Client: The target is a PepSY domain-containing protein from Endozoicomonas, possibly just one domain of it.

Target sequence: MMESKTFFFLVAMFMAFCTSSFAKPPVPVAKPLSHIIKMLEGQGYRPIVDVSMNDGLWVVEAYKGSEKRALKVNPDSGEVVSDRPDD

Starting nanobody, numbered sequentially along the chain: DVQLVESGGGLVQPGGSLRLSCAASGDISGVLLMGWYRQAPGKQRELVATIYSDGDTYYADSVKGRFTISRDNAKNTVYLQMNSLRPEDTAVYYCNALLQRPRYYTEKYWGQGTLVTVSS

Folding the sequences together gives this model.
């Protein structure tokens, strides 16, 4: 009644939780910086003041509310990996 | 290389208006945003207004409702319309631009500044 494909999918899904390291994400294509800026604005980082590259990360100076922030952003995903005061 | 040249500064009475211009020349491909900063004597430079490449804008709270940033893409020029000027608006106004270049780097350019004096 059950196809062997369905059984393998269920077992693979359970095994993937225990072995999530098997399913490495594909190497992402770097996002355009204009897109990353738009993503950051959507998270409340507005305005963007400056962007530079350091150690493979975008280093972003921006405001969130009235506070100046120094961000480190993954250029491939747009993920904010660090957010610190920029005094 | 990019050059930014501000103009339109001057002396004006409180309640008056000025329009600043920032003309960009050179290789302006990859502009992400342009903006206006100001620096009053003895103070740190502060952000006034920003315009993004998609036309979105931002204003500092101190100028909201009085200042308007705009862009003329045909002239590669950004404007700051300043209305209801106050003595506290007295400063050197600087245009800046942030550009993305190939190979994951950026460039930031500044103009030389234009003086705005608001005094009776």
């Amino acid at each position: 009644m059950m196809e062997s494909k369905t059984f393998f999918f269920l077992v693979a899904m359970f095994m993937a939780f225990c072995t999530s390291s098997f399913a490495k994400p594909p190497v992402p294509v770097a996002k355009p910086l204009s897109h990353i800026i738009k993503m950051l604005e959507g998270q409340g980082y507005r305005p963007i003041v400056d962007v530079s590259m350091n150690d493979g990360l975008w280093v972003v100076e921006a405001y969130k509310g009235s506070e100046k922030r120094a961000l480190k952003v993954n250029p491939d995903s747009g993920e904010v990996v660090s957010d610190r005061p920029d005094d | 290389d990019v050059q930014l040249v501000e103009s339109g500064g001057g002396l004006v009475q409180p309640g008056g208006s000025l329009r600043l211009s920032c003309a960009a020349s050179g290789d302006i491909s990859g502009v992400l945003l342009m903006g206006w900063y100001r620096q009053a004597p003895g103070k740190q430079r502060e952000l006034v207004a920003t315009i993004y490449s998609d036309g979105d804008t931002y204003y500092a709270d101190s100028v909201k409702g009085r200042f308007t940033i705009s862009r003329d893409n045909a002239k590669n020029t950004v404007y700051l319309q300043m209305n209801s000027l106050r003595p506290e608006d007295t400063a050197v106004y600087y245009c800046n631009a942030l550009l993305q270049r190939p190979r994951y780097y950026t460039e930031k350019y500044w103009g030389q500044g234009t003086l705005v004096t608001v005094s009776s």

Consultant: All structures here, and all verdicts on whether binding improves, weakens or holds, are computed rather than measured.

Client: Do Asp56Trp and Thr57Trp in CDR2 give the target a stronger partner than the starting design?

Consultant: Binder Asp56 forms a salt bridge with target Arg46 and lies near the like-charged Glu41, while the backbone of binder Thr57 hydrogen-bonds to Arg46. The prediction is a far weaker partner, so the starting design is the current lead. No reliable binding pose emerges. Two adjacent bulky rings may be hard to fit, and the salt bridge is no longer possible.

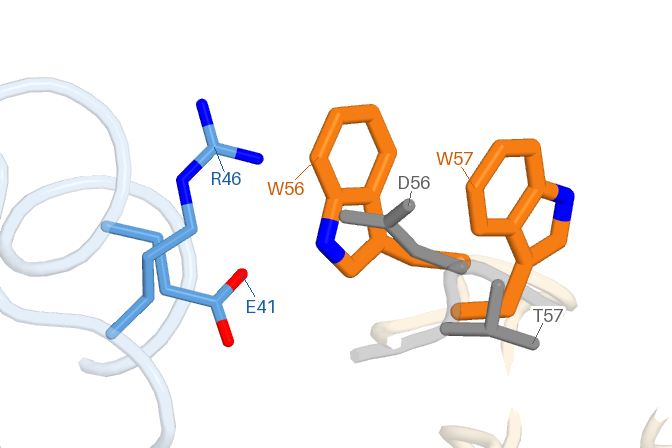
Asp56Trp and Thr57Trp near target Glu41 and Arg46, with old side chains gray, new ones orange and target residues blue. Only one of the repeated predictions is pictured each time, with dashes for its possible hydrogen bonds; some don't hold up in repeat predictions, and the text doesn't count them.

Client: Do Tyr58Trp in CDR2 and Arg103Leu in CDR3 cost us anything in binding?

Consultant: Binder Tyr58 rests on target Pro47, and Arg103 has no lasting contact. No, the variant gains predicted binding and becomes the current lead. The binder's new Trp58 covers target Arg46 as well as Pro47, while Leu103 stays clear. The broader ring is a plausible cause, though the two mutations are not separated.

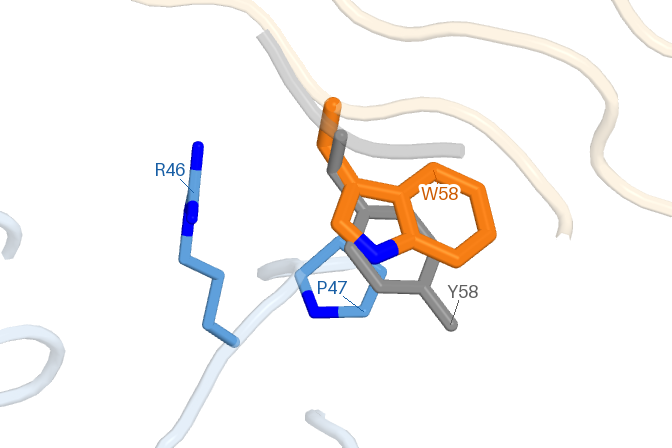
Tyr58Trp beside target Arg46 and Pro47.

Client: Determine whether binding rises after Gln100Ile and Tyr104Met in CDR3.

Consultant: Binder Gln100 lies against target Leu33, and Tyr104 against target Ala30, Met53 and Trp58. No, predicted binding falls. The pose shifts: Ile100 meets target Ile37, and Met104 meets target Pro32, Leu33 and Trp58. Despite new contacts around target Pro47 and Tyr63, binder Leu32 and Leu33 in CDR1 lose several of theirs, suggesting a poorer overall fit.

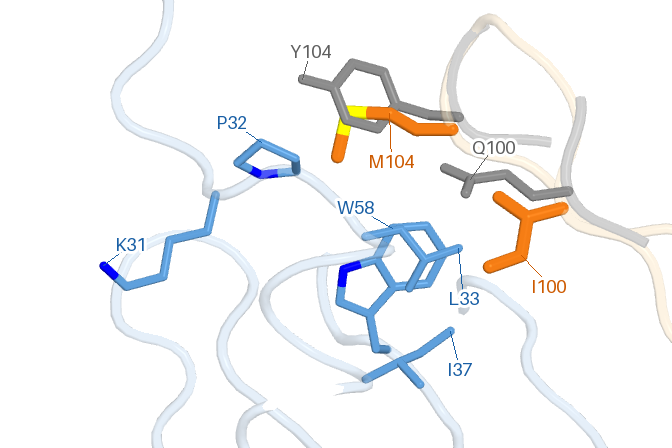
Tyr104Met and Gln100Ile, with the old binder laid onto the new pose, near target Pro32, Leu33, Ile37 and Trp58.

Client: Following Tyr52Ser and Asp56Leu in CDR2, how does the binder compare with the current lead?

Consultant: Binder Tyr52 sits against target Ile37, Glu41 and Ile48, hydrogen-bonding to Glu41 and the Ile48 backbone. Asp56 pairs with target Lys38 and Arg46. The variant is predicted to bind far worse. Ser52 only grazes Glu41, Leu56 lies on Glu41 and Arg46 without salt bridges, and binder Asp54 loses its bridge to Lys38. Serine is probably too short to replace the ring and its bonds, although the lost charge may contribute.

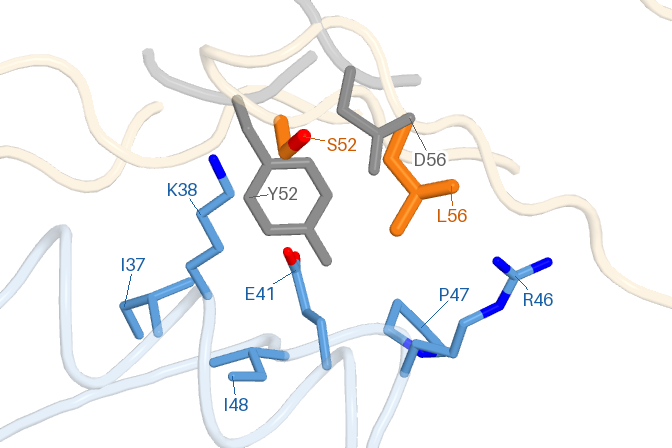
Tyr52Ser and Asp56Leu among target Ile37, Lys38, Glu41, Arg46 and Ile48.

Client: Do the binder mutations Leu33Phe, Trp58Phe and Leu103Arg give the target a stronger partner?

Consultant: Binder Leu33 touches target Ile48, binder Trp58 covers Arg46 and Pro47, and Leu103 is free. No, the predicted partner is weaker. Phe33 reaches target Ile37, Ile48 and Val49, but binder Tyr52 loses its packing on Ile48. Phe58 keeps both neighbors, and Arg103 touches nothing steadily. Both positions behind the earlier gain change here, so Phe33 cannot take the blame alone.

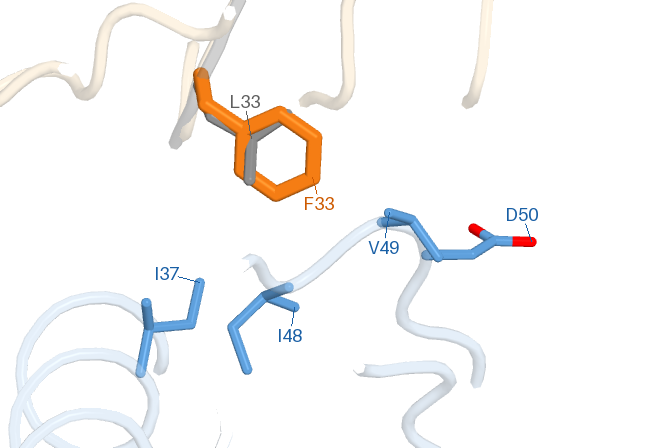
Leu33Phe beside target Ile37, Ile48, Val49 and Asp50.

Client: Does Gln100Asp alone cost us any binding?

Consultant: Binder Gln100 rests against target Leu33, in a helix. No, the model shows a gain, and this variant becomes the current lead. Asp100 touches the same leucine, so the gain belongs to this mutation but the contacts do not explain it.

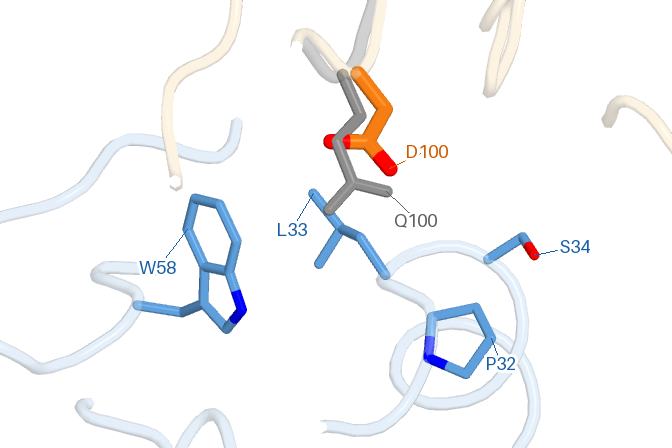
Gln100Asp near target Pro32, Leu33, Ser34 and Trp58.

Client: Determine whether binding rises after Trp58Tyr, Pro102Gly and Thr106Val in the binder.

Consultant: Binder Trp58 covers target Arg46 and Pro47, and Pro102 has no regular partner. Thr106 contacts target Val51 and Trp58 and hydrogen-bonds to the Val51 backbone. No, computed binding falls. Tyr58 and Val106 keep those neighbors and Gly102 stays free, but the hydrogen bond disappears and binder Leu98 leaves Val51. Valine lacks the hydroxyl that bonds to this strand, though the smaller ring or a looser loop could also matter.

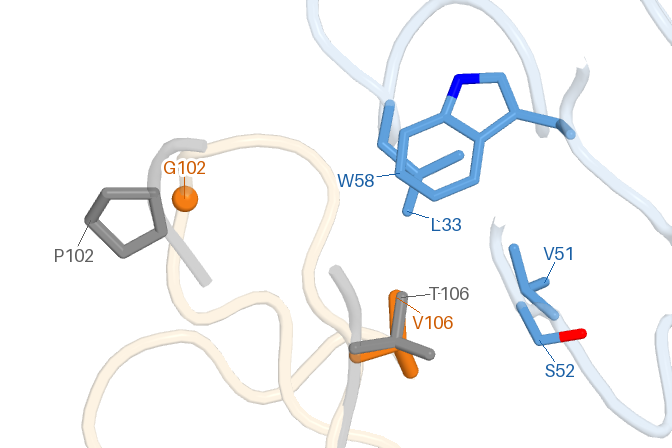
Thr106Val and Pro102Gly near target Leu33, Val51, Ser52 and Trp58.

Client: Following Tyr104Phe and Lys108Phe in CDR3, how does the binder compare?

Consultant: Binder Tyr104 nestles among target Ala30, Met53, Trp58 and Pro75, and Lys108 lies against target Asp50. The variant is expected to bind far worse, and no dependable pose is found. Swapping a positive side chain for a greasy ring beside an aspartate looks unfavorable, but the missing hydroxyl at 104 cannot be excluded.

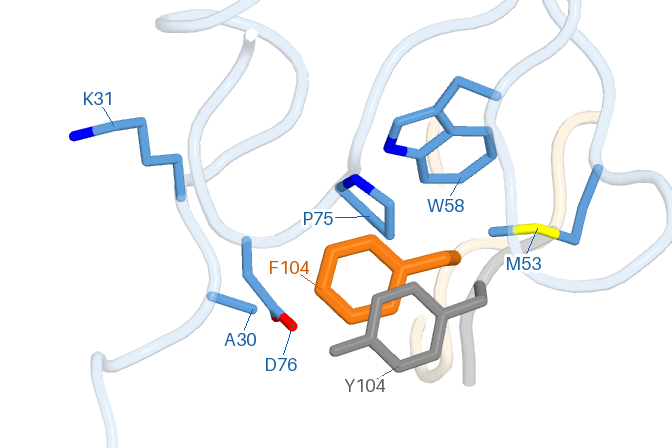
Tyr104Phe, with the variant laid onto the earlier design's pose, near target Ala30, Met53, Trp58 and Pro75.

Client: Do Asp54Tyr in CDR2, with Tyr104Arg and Tyr105Arg, give the target a stronger partner?

Consultant: Binder Asp54 forms a salt bridge with target Lys38, Tyr104 occupies the patch just described, and Tyr105 skims target Trp58. Yes, the predicted partner is stronger, and it becomes the current lead.

Tyr54 lies on target Ile37 and Lys38 and hydrogen-bonds to Glu41, which binder Tyr52 stops doing. Arg104 retains target Met53, Trp58 and Pro75 and adds a salt bridge to Asp76, while Arg105 remains marginal. Binder Asp56 loses both salt bridges and settles against Glu41. The new contacts apparently outweigh those losses.

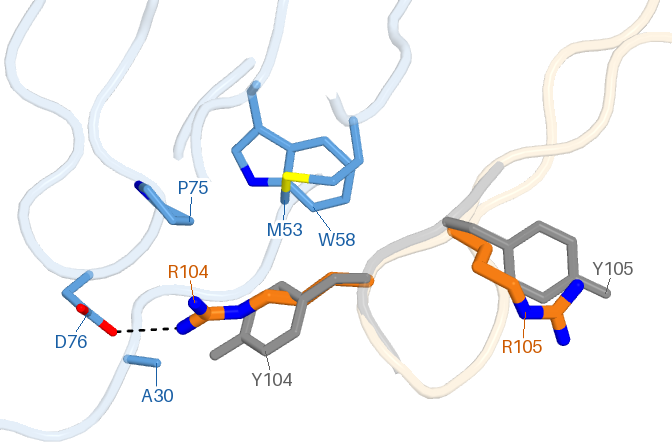
Tyr104Arg and Tyr105Arg near target Met53, Trp58, Pro75 and Asp76.

Client: Does the reversal Arg104Tyr cost us anything?

Consultant: Binder Arg104 has its three packing partners and the bridge to target Asp76. No cost is predicted; binding holds, and the current lead keeps arginine. Tyr104 still contacts target Met53, Trp58 and Pro75, suggesting that covering this patch matters more than the salt bridge.

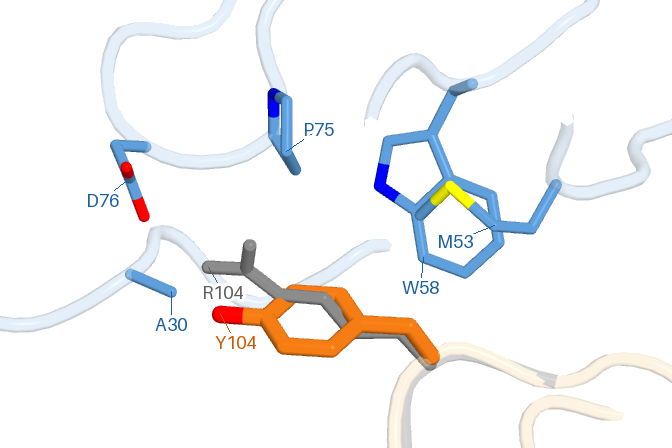
Arg104Tyr near target Met53, Trp58, Pro75 and Asp76.

Client: Determine whether binding rises after the binder mutations Leu33Arg and Asp100Gly.

Consultant: Binder Leu33 touches target Ile48, and Asp100 touches target Leu33. No, modelled binding falls. Arg33 hydrogen-bonds to the backbone of target Ile48 and Val49, Gly100 has no stable contact, and binder Leu98 leaves target Asp50. The new bonds may not repay the lost packing or the cost of bringing a charge onto a hydrophobic surface.

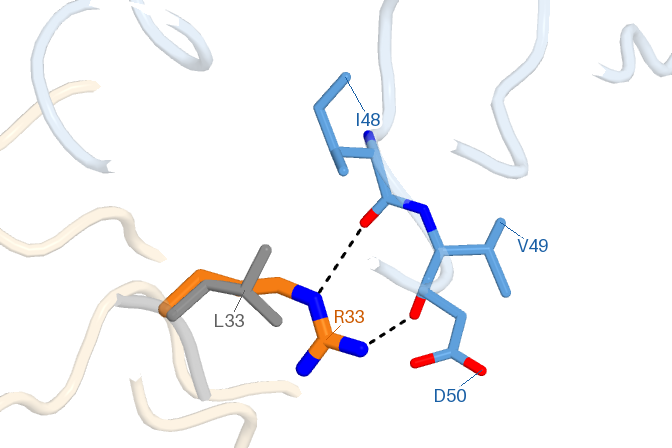
Leu33Arg beside target Ile48, Val49 and Asp50.

Client: Following Leu33Phe and Asp100Gln, how does the binder compare?

Consultant: Again, the original residues touch target Ile48 and Leu33, respectively. The variant is predicted to bind comparably, so the current lead stays. Phe33 spreads across target Ile37, Ile48 and Val49, and Gln100 keeps target Leu33, but binder Tyr52 loses packing on Ile48 and Leu98 on Asp50. Either phenylalanine offsets the return to glutamine, or aspartate's advantage is smaller in this background.

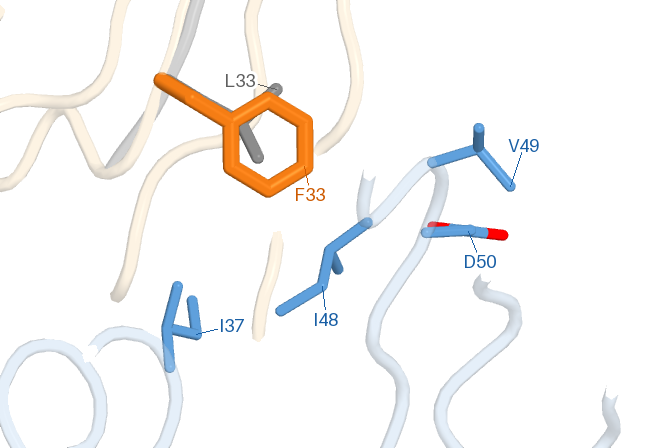
Leu33Phe against target Ile37, Ile48 and Val49.

Client: Do Leu33Val, Tyr54Met and Arg104Lys give the target a stronger partner?

Consultant: Binder Leu33 contacts target Ile48; Tyr54 engages Ile37, Lys38 and Glu41; and Arg104 covers its patch and pairs with Asp76. No, the prediction is a weaker partner. Val33 hardly reaches Ile48, Met54 finds no steady hold, and Lys104 keeps the packing without the bridge. Since that bridge already appears dispensable, the losses at 33 and 54 are likelier causes.

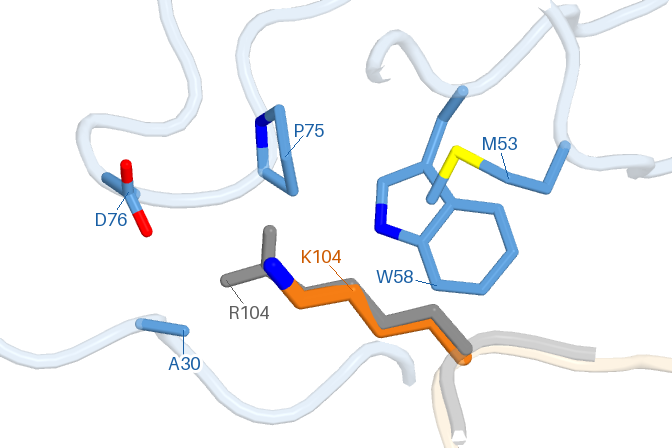
Arg104Lys near target Met53, Trp58, Pro75 and Asp76.

Client: Do Ser53Ala, Tyr54Lys and Arg104Ser in the binder cost us anything?

Consultant: Binder Ser53 just brushes target Ser34, Tyr54 holds the helix at Ile37, Lys38 and Glu41, and Arg104 spans Met53, Trp58, Pro75 and Asp76 on the target. Yes, much predicted binding is lost. Ala53 drops out of contact, Lys54 scarcely touches the like-charged Lys38, and Ser104 retains only target Trp58. Binder Tyr52 regains its bond to Glu41, but that is probably little compensation for uncovering two patches.

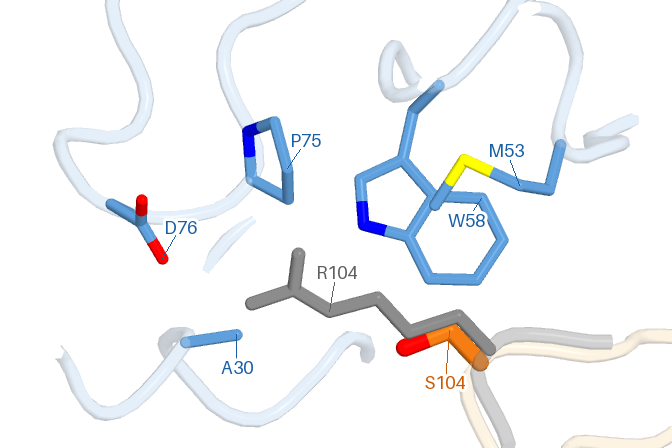
Arg104Ser near target Met53, Trp58, Pro75 and Asp76.

Client: Determine whether binding rises after Arg104Tyr and Arg105Gln.

Consultant: Binder Arg104 has those same contacts, and Arg105 only skims target Trp58. No, computed binding stays flat, and the current lead stands. Tyr104 covers target Ala30, Met53, Trp58 and Pro75, and Gln105 is equally peripheral. Neither arginine seems necessary, which points indirectly to Tyr54 as the main source of the gain when all three arrived.

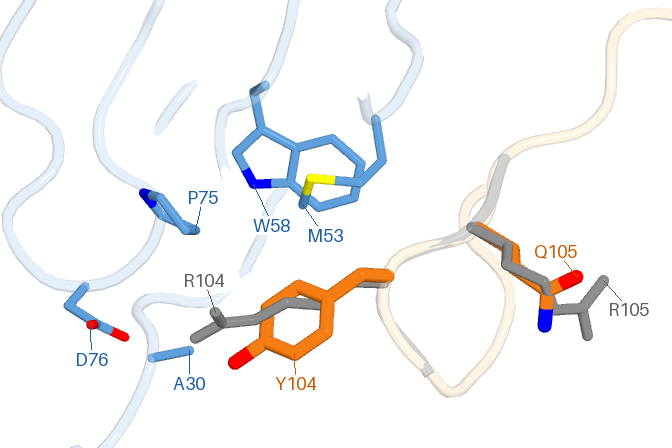
Arg104Tyr and Arg105Gln near target Ala30, Met53, Trp58 and Pro75.

Client: Following Asp56Glu, Leu98Ile and Arg104Lys, how does the binder compare?

Consultant: Binder Asp56 lies against target Glu41, Leu98 against Asp50 and Val51, and Arg104 on its usual patch. Predicted binding is comparable, so nothing is adopted. Glu56 remains beside the like-charged Glu41, Ile98 keeps only Asp50, and Lys104 packs without the salt bridge. Binder Lys108 trades target Asp50 for a hydrogen bond to the Val51 backbone. These conservative swaps seem to preserve enough of the fit.

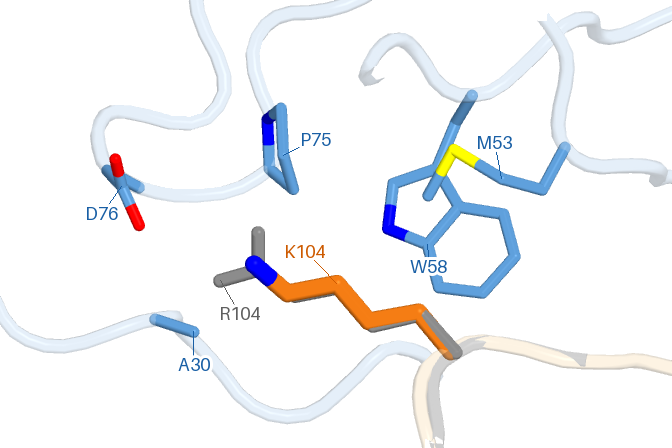
Arg104Lys beside target Met53, Trp58, Pro75 and Asp76.

Client: Do Leu33Tyr, Tyr52Arg and Lys108Thr give the target a stronger partner?

Consultant: Binder Leu33 touches target Ile48, Tyr52 contacts Ile37, Glu41 and Ile48 and bonds to the Ile48 backbone, and Lys108 lies on Asp50. No, the modelled partner is far weaker.

The pose shifts. Tyr33 meets target Ile48 and Val49 and bonds to the Val49 and Asp50 backbone, Arg52 forms a salt bridge with Glu41, and Thr108 bonds to Asp50. However, binder Tyr54 loses Ile37 and its bond to Glu41. The new polar links probably cannot replace the two tyrosines' grip on the helix.

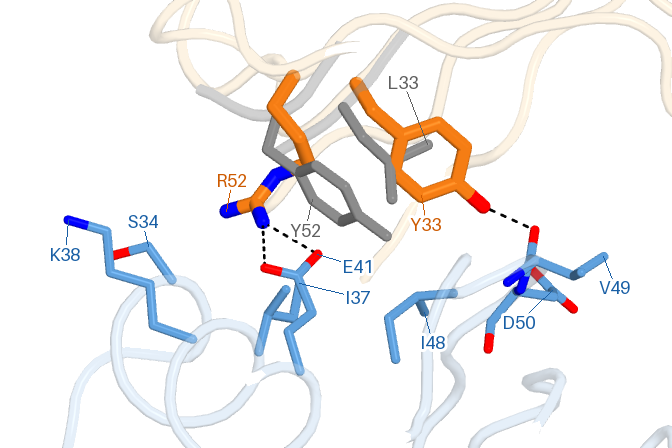
Tyr52Arg and Leu33Tyr among target Ile37, Glu41, Ile48, Val49 and Asp50.

Client: Which design is best overall?

Consultant: The current lead, carrying Asp54Tyr, Tyr58Trp, Gln100Asp, Arg103Leu, Tyr104Arg and Tyr105Arg. It is predicted to bind far better than the starting design, with a confidently modelled interface.

Final sequence: DVQLVESGGGLVQPGGSLRLSCAASGDISGVLLMGWYRQAPGKQRELVATIYSYGDTWYADSVKGRFTISRDNAKNTVYLQMNSLRPEDTAVYYCNALLDRPLRRTEKYWGQGTLVTVSS

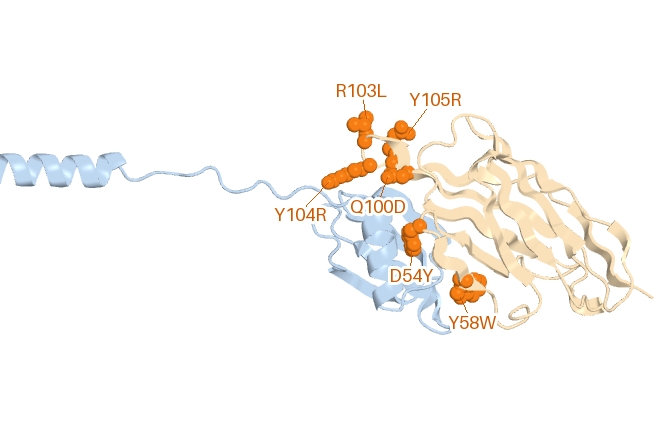
The final complex, with the target pale blue, the binder pale orange and side chains that differ from the start as orange spheres.

Client: What does this target want from a binder?

Consultant: In CDR2, the predictions favor tyrosines at 52 and 54, whose rings and hydroxyls suit the mixed surface of target Ile37, Lys38, Glu41 and Ile48, and tryptophan at 58 over Arg46 and Pro47. In CDR1, binder Leu32 rests on the helix, and leucine or perhaps phenylalanine at 33 covers target Ile48.

In CDR3, they favor aspartate at 100, and Leu98, Thr106 and Lys108 along the target strand at Asp50 and Val51. Position 104 suits tyrosine, arginine or lysine, each large enough to cover target Met53, Trp58 and Pro75 and each with a polar tip. Position 105 appears tolerant.

They disfavor variants with paired tryptophans at 56 and 57, replacements for either CDR2 tyrosine, serine at 104 or phenylalanines at 104 and 108, although these all come from combined mutations. Above all, they discourage trading well-fitted packing for extra salt bridges or hydrogen bonds.